# Designing a nanobody against a bacterial DUF1905 protein

Target, a bacterial DUF1905 domain-containing protein: MSYRFSAKIWQYKTAGGWYFVSVPERLSKEIRKCNKDLEQGWGRLKARVKTGSSEWDTAIWYDSKMVSYILPLNAPIRRKENLITGMRIVVEVRV

Starting nanobody, numbered sequentially along the chain: QVQLVESGGGSVQAGGSLRLSCAASGSISSISSMGWYRQAPGKQRELVAAIVMIFNLKYADFVKGRFTISRDNAKNTVYLQMNSLKPEDTAVYYCKAILFDGENFARQYTYWGQGTQVTVSS

Modelled complex:
Amino acid sequence: MSYRFSAKIWQYKTAGGWYFVSVPERLSKEIRKCNKDLEQGWGRLKARVKTGSSEWDTAIWYDSKMVSYILPLNAPIRRKENLITGMRIVVEVRV
Amino acid sequence: QVQLVESGGGSVQAGGSLRLSCAASGSISSISSMGWYRQAPGKQRELVAAIVMIFNLKYADFVKGRFTISRDNAKNTVYLQMNSLKPEDTAVYYCKAILFDGENFARQYTYWGQGTQVTVSS
Repeated sequence: MSYRFSAKIWQYKTAGGWYFVSVPERLSKEIRKCNKDLEQGWGRLKARVKTGSSEWDTAIWYDSKMVSYILPLNAPIRRKENLITGMRIVVEVRV
Repeated sequence: QVQLVESGGGSVQAGGSLRLSCAASGSISSISSMGWYRQAPGKQRELVAAIVMIFNLKYADFVKGRFTISRDNAKNTVYLQMNSLKPEDTAVYYCKAILFDGENFARQYTYWGQGTQVTVSS
């Protein structure tokens, strides 16, 4: 299943923290409902992600307080795509 | 390359409290998640509480506010404060940690501690 959305980049604990986008709540509920049998421990789903000119393997994690999957953005991708905190990007997630 | 050592288990009367500790050593700068599981005789190992991806707290439904997970980054240690203990909390409690190779989130490494016994008597 492939899911496309727009989200803002945020950083957990500024300076040295990891960078994320959150999958919108409505879409996160759909992803979890349809893919619960593939979910690994602690809410992890393996995923292939595409944004801009980049496509890579990663994972998303369900956060029950946010009612959202969170997607980490690694440093190589952030450098290649010039991604910074607060920027809104279009992301495609394949589970 | 990561070792997890649990401590703080023991015997306590119902209604009592215990604080479990899990100290991580080795290549620990990339620990993303730490948590606690338990296993009673004849039962499957089950989640108790976890801190996932450095900030996301998870608790099993049976905890019902009685247990609190916390982390001391300076000591690379995760704690489980267990209050209002019941005989059904009797189990071996295991620490679990998850690491990644830097920011390669496609590949995770899982480590388990040896376990610490918690016994709650009526």

All structures and binding effects described here are computed predictions, not experimental measurements.

## 1. S32Y + G35S + L57G

In the nanobody's CDR1, S32 rests against target W18 and G35 grazes target W42, while L57 in CDR2 has no consistent partner. Once S32Y + G35S + L57G is made, the predicted interaction is severely undermined, and the starting sequence remains the working design. No reliable pose emerges. Tyrosine may crowd W18, or glycine may loosen CDR2, but the effects cannot be separated.

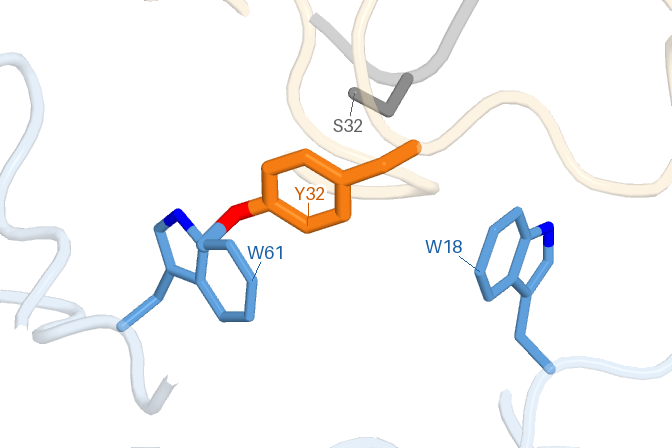
S32Y near target W18 and W61, with the old side chain gray, the new one orange and target residues blue. The close-ups each come from a single predicted structure, whose polar contacts are dashed; the text goes by what most predictions agree on, which may be fewer bonds.

## 2. G35I + M53L + K58G

Binder G35 lies at the edge of target W42. In CDR2, M53 touches target W18 and W61, and K58 lies against W42 while hydrogen-bonding to the target's Y62 backbone. Set against the working design, this variant is predicted to bind far more weakly and is dropped. Its placement is uncertain. Adding bulk beside W42 while stripping away the lysine could plausibly disrupt that site.

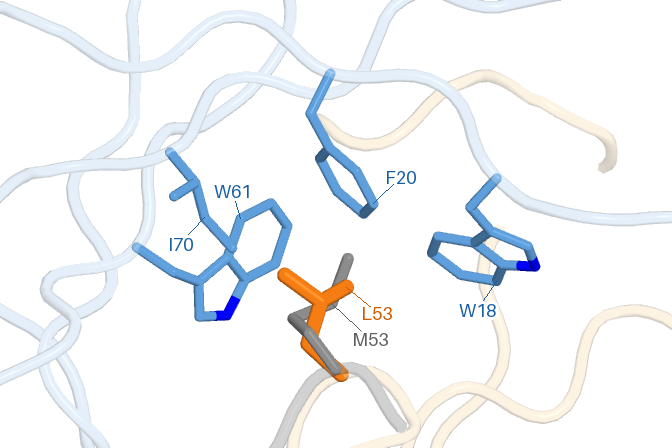
M53L among target W18, F20, W61 and I70.

## 3. A106K

A106 in CDR3 sits against target D57 and T58, and its backbone hydrogen-bonds to target R44. What A106K does is reduce predicted binding, so alanine stays. The model cannot settle on a complex. Although D57 might seem to invite a positive charge, lysine is probably too long here, or too close to the likewise positive R44.

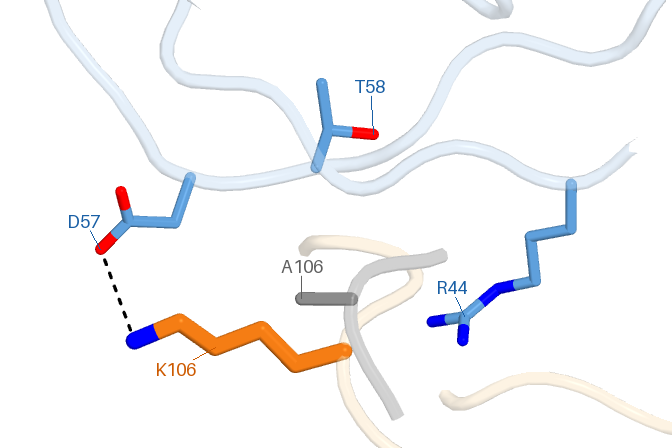
A106K beside target R44, D57 and T58.

## 4. L99S

L99 in CDR3 makes no lasting contact with the target. With L99S applied, binding is expected to be roughly maintained, and the working design keeps leucine. Serine finds no partner either, which likely explains why exchanging a greasy side chain for a small polar one matters so little.

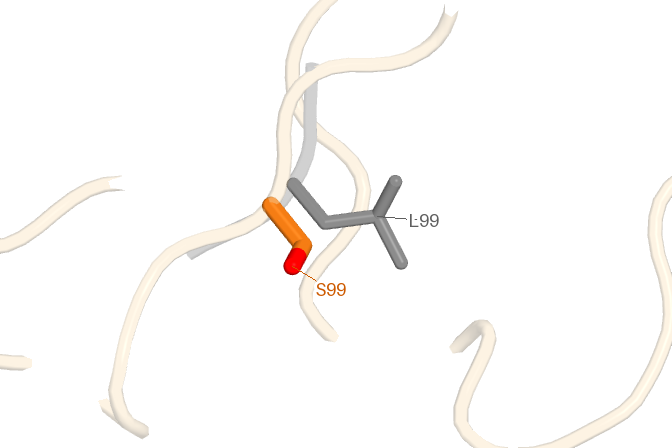
L99S, with no target residue near enough to draw.

## 5. S32F + F55M + A106D

Binder S32 touches target W18, and binder A106 meets target R44, D57 and T58. F55 in CDR2 nestles among target W10, Y12, F20 and I70, a hydrophobic, largely aromatic patch. Once these three changes are made, the modelled interaction is greatly weakened, and none is kept. There is no dependable pose to inspect. Losing the ring at 55, enlarging 32 and placing an acid near D57 are all possible causes.

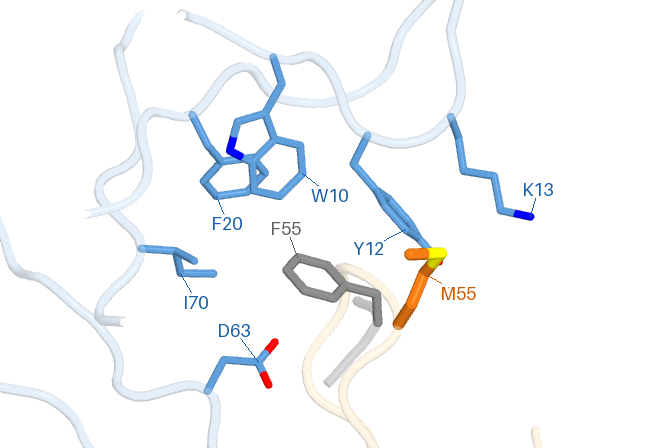
F55M overlaid on the working design's pose, near target W10, Y12, F20 and I70.

## 6. I54V + F55I + E103G

I54 in CDR2 touches target Y12 and W18, next to F55 in its aromatic patch. E103 in CDR3 contacts target N74 and hydrogen-bonds to the target's A75 backbone. Compared with the working design, the variant's computed binding is inferior, and it is set aside.

V54 keeps both partners, but I55 no longer reaches F20. G103 makes only a backbone hydrogen bond to N74, and binder K58 loses its bond to target Y62. Three smaller side chains seem to leave the interface less well filled.

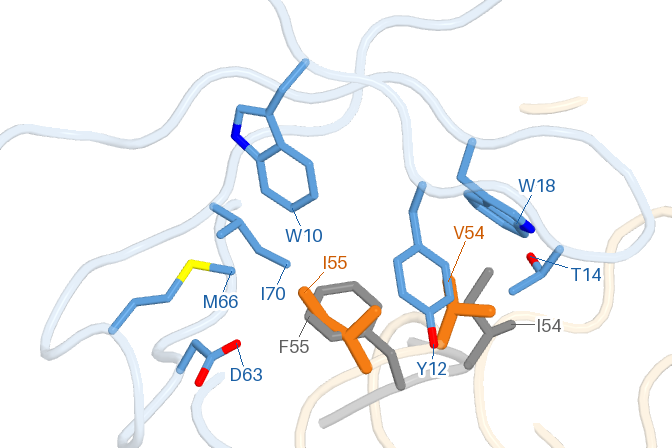
F55I and I54V near target W10, Y12, W18 and I70.

## 7. S32Y + A50I + A106D

Binder A50 in CDR2 lies against target W42, S32 against target W18, and A106 against target D57 and T58. This combination sharply reduces predicted binding and is discarded. Again, no trustworthy pose is found. Each change enlarges a small residue already touching the target, so crowding is a reasonable guess, though no single position can be blamed.

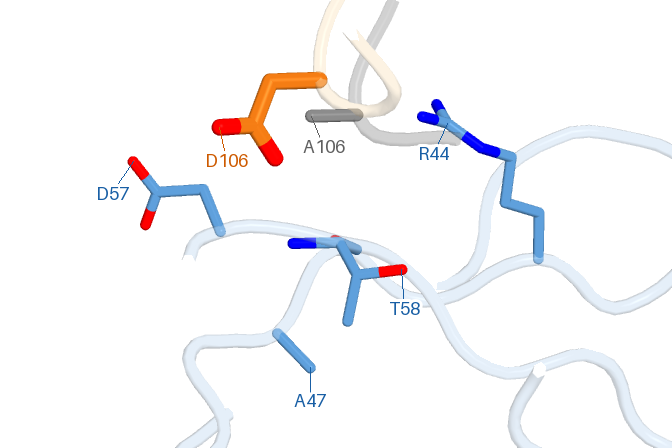
A106D overlaid on the working design's pose, near target R44, D57 and T58.

## 8. M34K + F55L + L57I

M34 in CDR1 only brushes target W42, binder F55 occupies the aromatic patch, and binder L57 has no regular contact. With M34K + F55L + L57I applied, predicted binding is enhanced, and this becomes the working design.

K34 and I57 engage no more than their predecessors, while L55 leaves the patch and skims target D63 and K65. Elsewhere, binder I31 gains target W18, M53 gains target F20, and N56 hydrogen-bonds to target S64. Binder S32, L47 and K58 each lose a contact. The loops appear to resettle, but the contacts do not reveal which change helps.

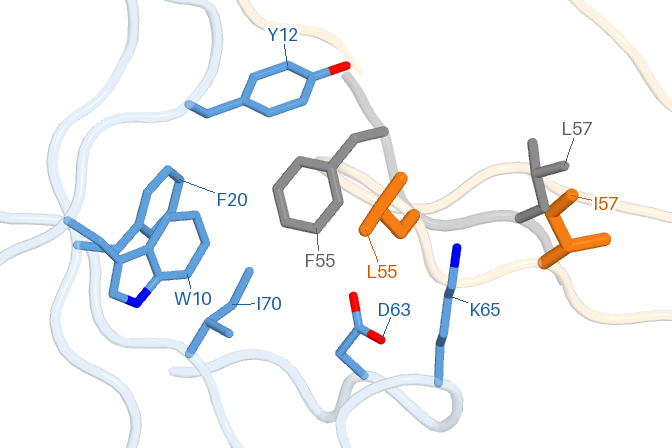
F55L and L57I near target W10, Y12, F20, D63 and K65.

## 9. S32P + I54W + I57L

Binder S32 now barely reaches target W18, I54 spans target W10, Y12, W18, F20 and I70, and I57 has no stable partner. Once S32P + I54W + I57L is made, the predicted interaction is weakened, so the working design stands.

P32 makes no steady contact, and L57 grazes target K65. W54 touches Y12 and W18 and forms a backbone hydrogen bond to Y12, but misses the rest of the patch. Binder G102 also loses a backbone bond to target A75. These losses may outweigh the contacts regained by binder L47, K58 and E103.

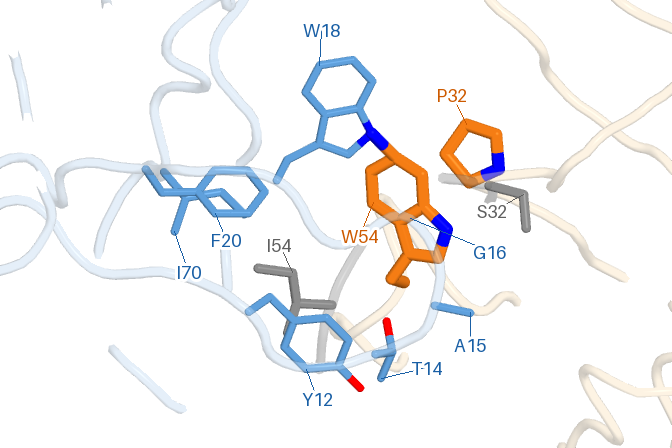
I54W and S32P near target Y12, A15, G16 and W18.

## 10. S32P + K34M + I54W

Binder S32 and I54 start from the same contacts as before, and K34 just brushes target W42. Set against the working design, this variant is predicted to be superior, and all three changes are carried forward.

P32 now rests on target W18, and W54 lies across target Y12, A15 and W18. Binder E103 gains contact with target N74, a hydrogen bond to the A75 backbone and a salt bridge with R78. Variant 9 shares the proline and tryptophan, so the difference lies in restoring M34, keeping I57, or both. Neither touches the target much, suggesting an indirect effect on loop shape.

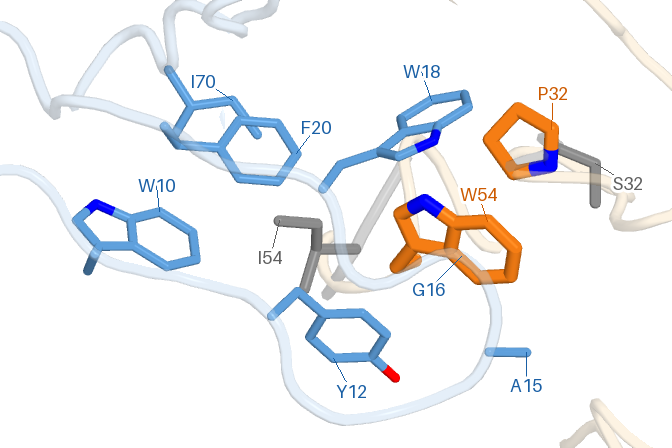
I54W and S32P with target Y12, A15, G16, W18 and F20.

## 11. G102T

G102 in CDR3 makes only glancing contact with target W18. What G102T does is cut predicted binding drastically, so glycine stays. T102 skims target N74 and A75, while neighboring binder E103 loses its A75 hydrogen bond and R78 salt bridge, shifting toward target P76. Glycine permits backbone angles that branched threonine resists, and the loop probably needs that freedom to position E103.

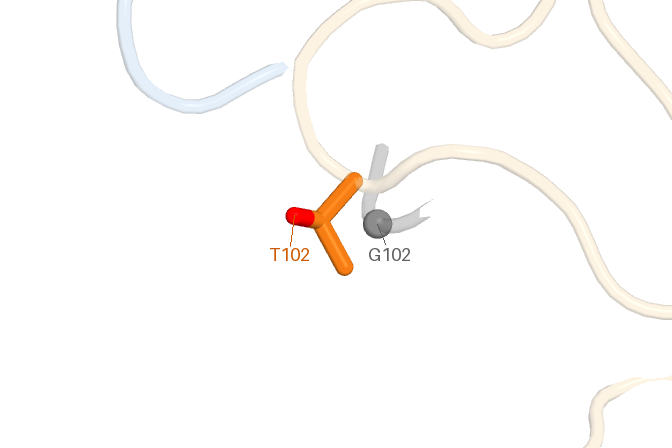
G102T, with no target residue close enough to show.

## 12. S30T + L55I + I98K

S30 in CDR1 grazes target G16, binder L55 now touches target W10 and Y12, and I98 in CDR3 lies against target W42. With these changes applied, binding is expected to be reduced, and they are not adopted.

T30 has no steady partner, I55 adds target I70, and K98 keeps W42 while hydrogen-bonding to the target's G41 backbone. However, binder P32 and M53 both lose W18, and M53 also loses target F20. The new contacts apparently fail to repay that lost hydrophobic packing.

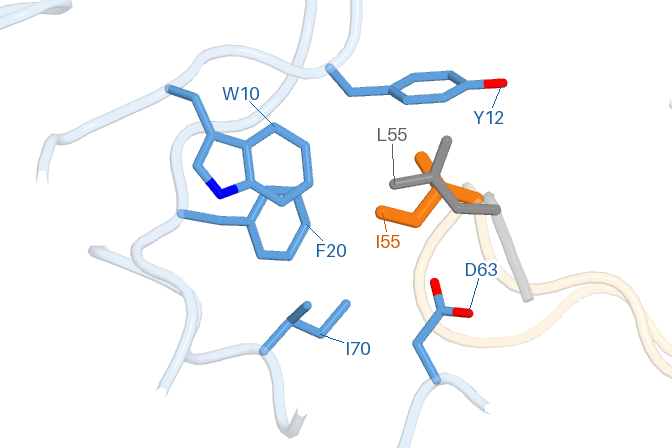
L55I among target W10, Y12, F20 and I70.

## 13. S33D

S33 in CDR1 sits against target W42. Once S33D is made, the computed interaction is badly undermined, and serine is retained. D33 still touches W42, but binder W54 loses target Y12, L55 loses target W10, and F100 loses target W18. A charge is costly to bury beside tryptophan, and accommodating it may pull the binder off the other aromatic residues.

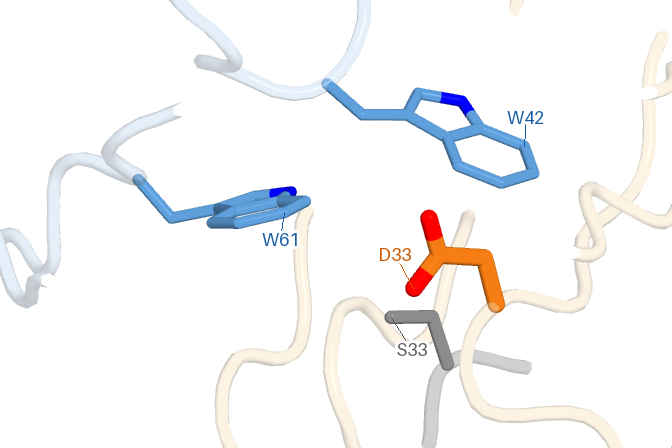
S33D beside target W42 and W61.

## 14. L55F

Binder L55 reaches only W10 and Y12 of the target's aromatic patch. Measured in the model against the working design, L55F is predicted to bind better, and it becomes the new working design.

F55 adds target F20 and I70. Binder M53 gains target P72, and K58 recovers its hydrogen bond to the target's Y62 backbone. The broad ring probably fills the patch more completely than leucine. Because this change stands alone, it also suggests that variant 8 improved for reasons other than F55L, although the surrounding sequence differs.

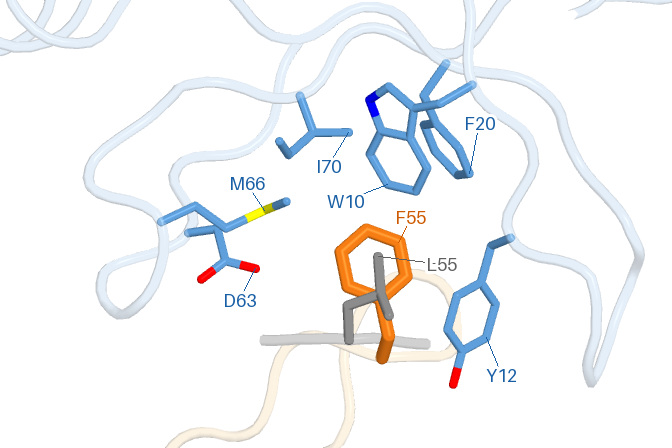
L55F among target W10, Y12, F20 and I70.

## 15. G35N + A50K + E103S

Binder G35 and A50 border target W42, while E103 engages target N74, A75 and R78. Together, the changes lower predicted binding steeply, and the working design is unchanged. The complex cannot be placed with confidence. Larger polar residues may not fit beside W42, and serine cannot form the salt bridge to R78.

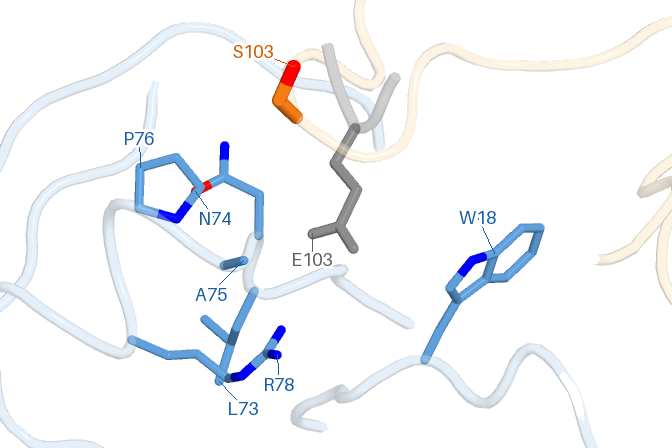
E103S near target N74, A75, P76 and R78.

## 16. G35A + F105A + R107V

Binder G35 grazes target W42. In CDR3, R107 brushes target R44, and F105 contacts target W18, W61, P72 and N74 while its backbone hydrogen-bonds to R44. With all three changes applied, predicted binding is greatly reduced, so none is kept.

A35 now packs against W42 and V107 remains peripheral, but A105 retains only the backbone bond. Binder P32 loses W18, and binder Y37 and K58 lose their hydrogen bonds. The missing ring is the likeliest cause, though it is not tested alone.

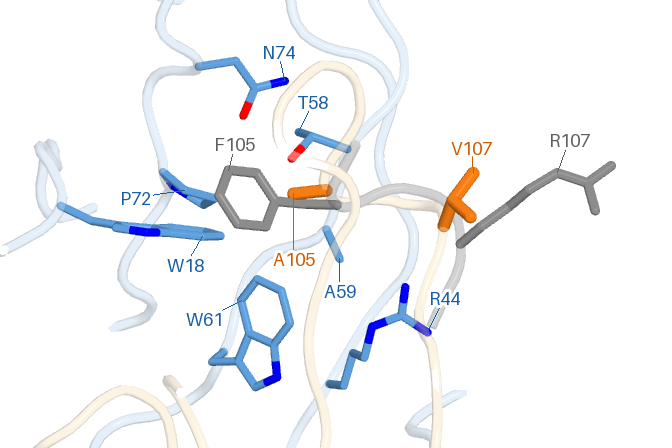
F105A and R107V near target W18, R44, W61, P72 and N74.

## 17. L99S

Binder L99 still has no regular partner on the target. Once L99S is made, the predicted interaction is essentially preserved, and leucine stays. Serine again makes no steady contact, so this position appears tolerant in both backgrounds.

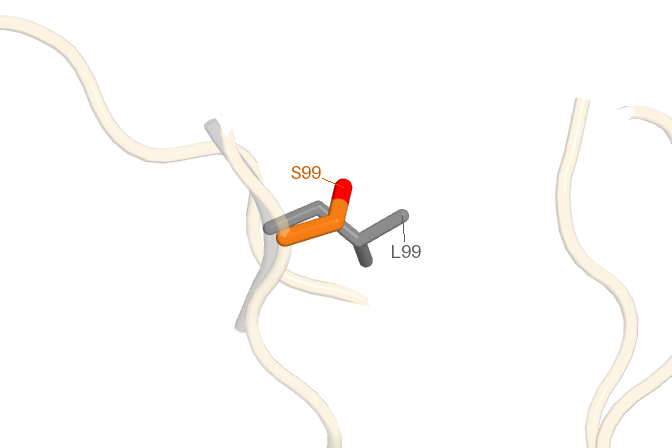
L99S, with no target residue within drawing range.

## What this target wants from a binder

The best design is variant 14, which carries S32P + I54W + L57I relative to the start. It has a confidently modelled interface and is predicted to bind far better than the starting nanobody.

Final sequence: QVQLVESGGGSVQAGGSLRLSCAASGSISSIPSMGWYRQAPGKQRELVAAIVMWFNIKYADFVKGRFTISRDNAKNTVYLQMNSLKPEDTAVYYCKAILFDGENFARQYTYWGQGTQVTVSS

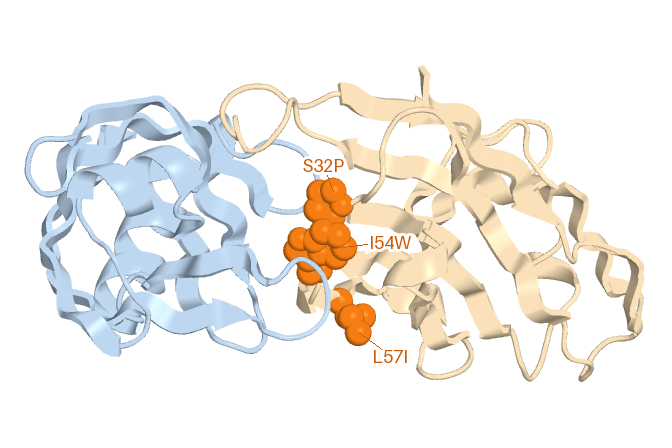
The whole final complex, with the target pale blue, the binder pale orange and side chains that differ from the start as orange spheres.

The predictions favor close hydrophobic packing on the target's aromatic residues. Target W42 is surrounded by binder S33, Y37, A50, V52, K58, K96 and I98, with Y37 adding a hydrogen bond. Target W18 and W61 are covered by binder M53, F100 and F105, with P32 and W54 also on W18. Phenylalanine at binder 55 suits the W10, Y12, F20 and I70 patch. The proline and tryptophan are favored only as part of a combination with M34 and I57.

Polar contacts complete the modelled interface. Binder E103 pairs with target R78, probably helped by the flexible G102. Binder N56 and K58 hydrogen-bond to the target's Y62 backbone, while binder Q108 and the backbone at 105 and 106 hold target R44.

Single changes argue against aspartate at binder 33, threonine at 102 and lysine at 106, whereas 99 tolerates serine. Less certainly, since these changes come only in combinations, the predictions disfavor aromatic rings at 32, larger residues at 35 and 50, and removing the ring at 105.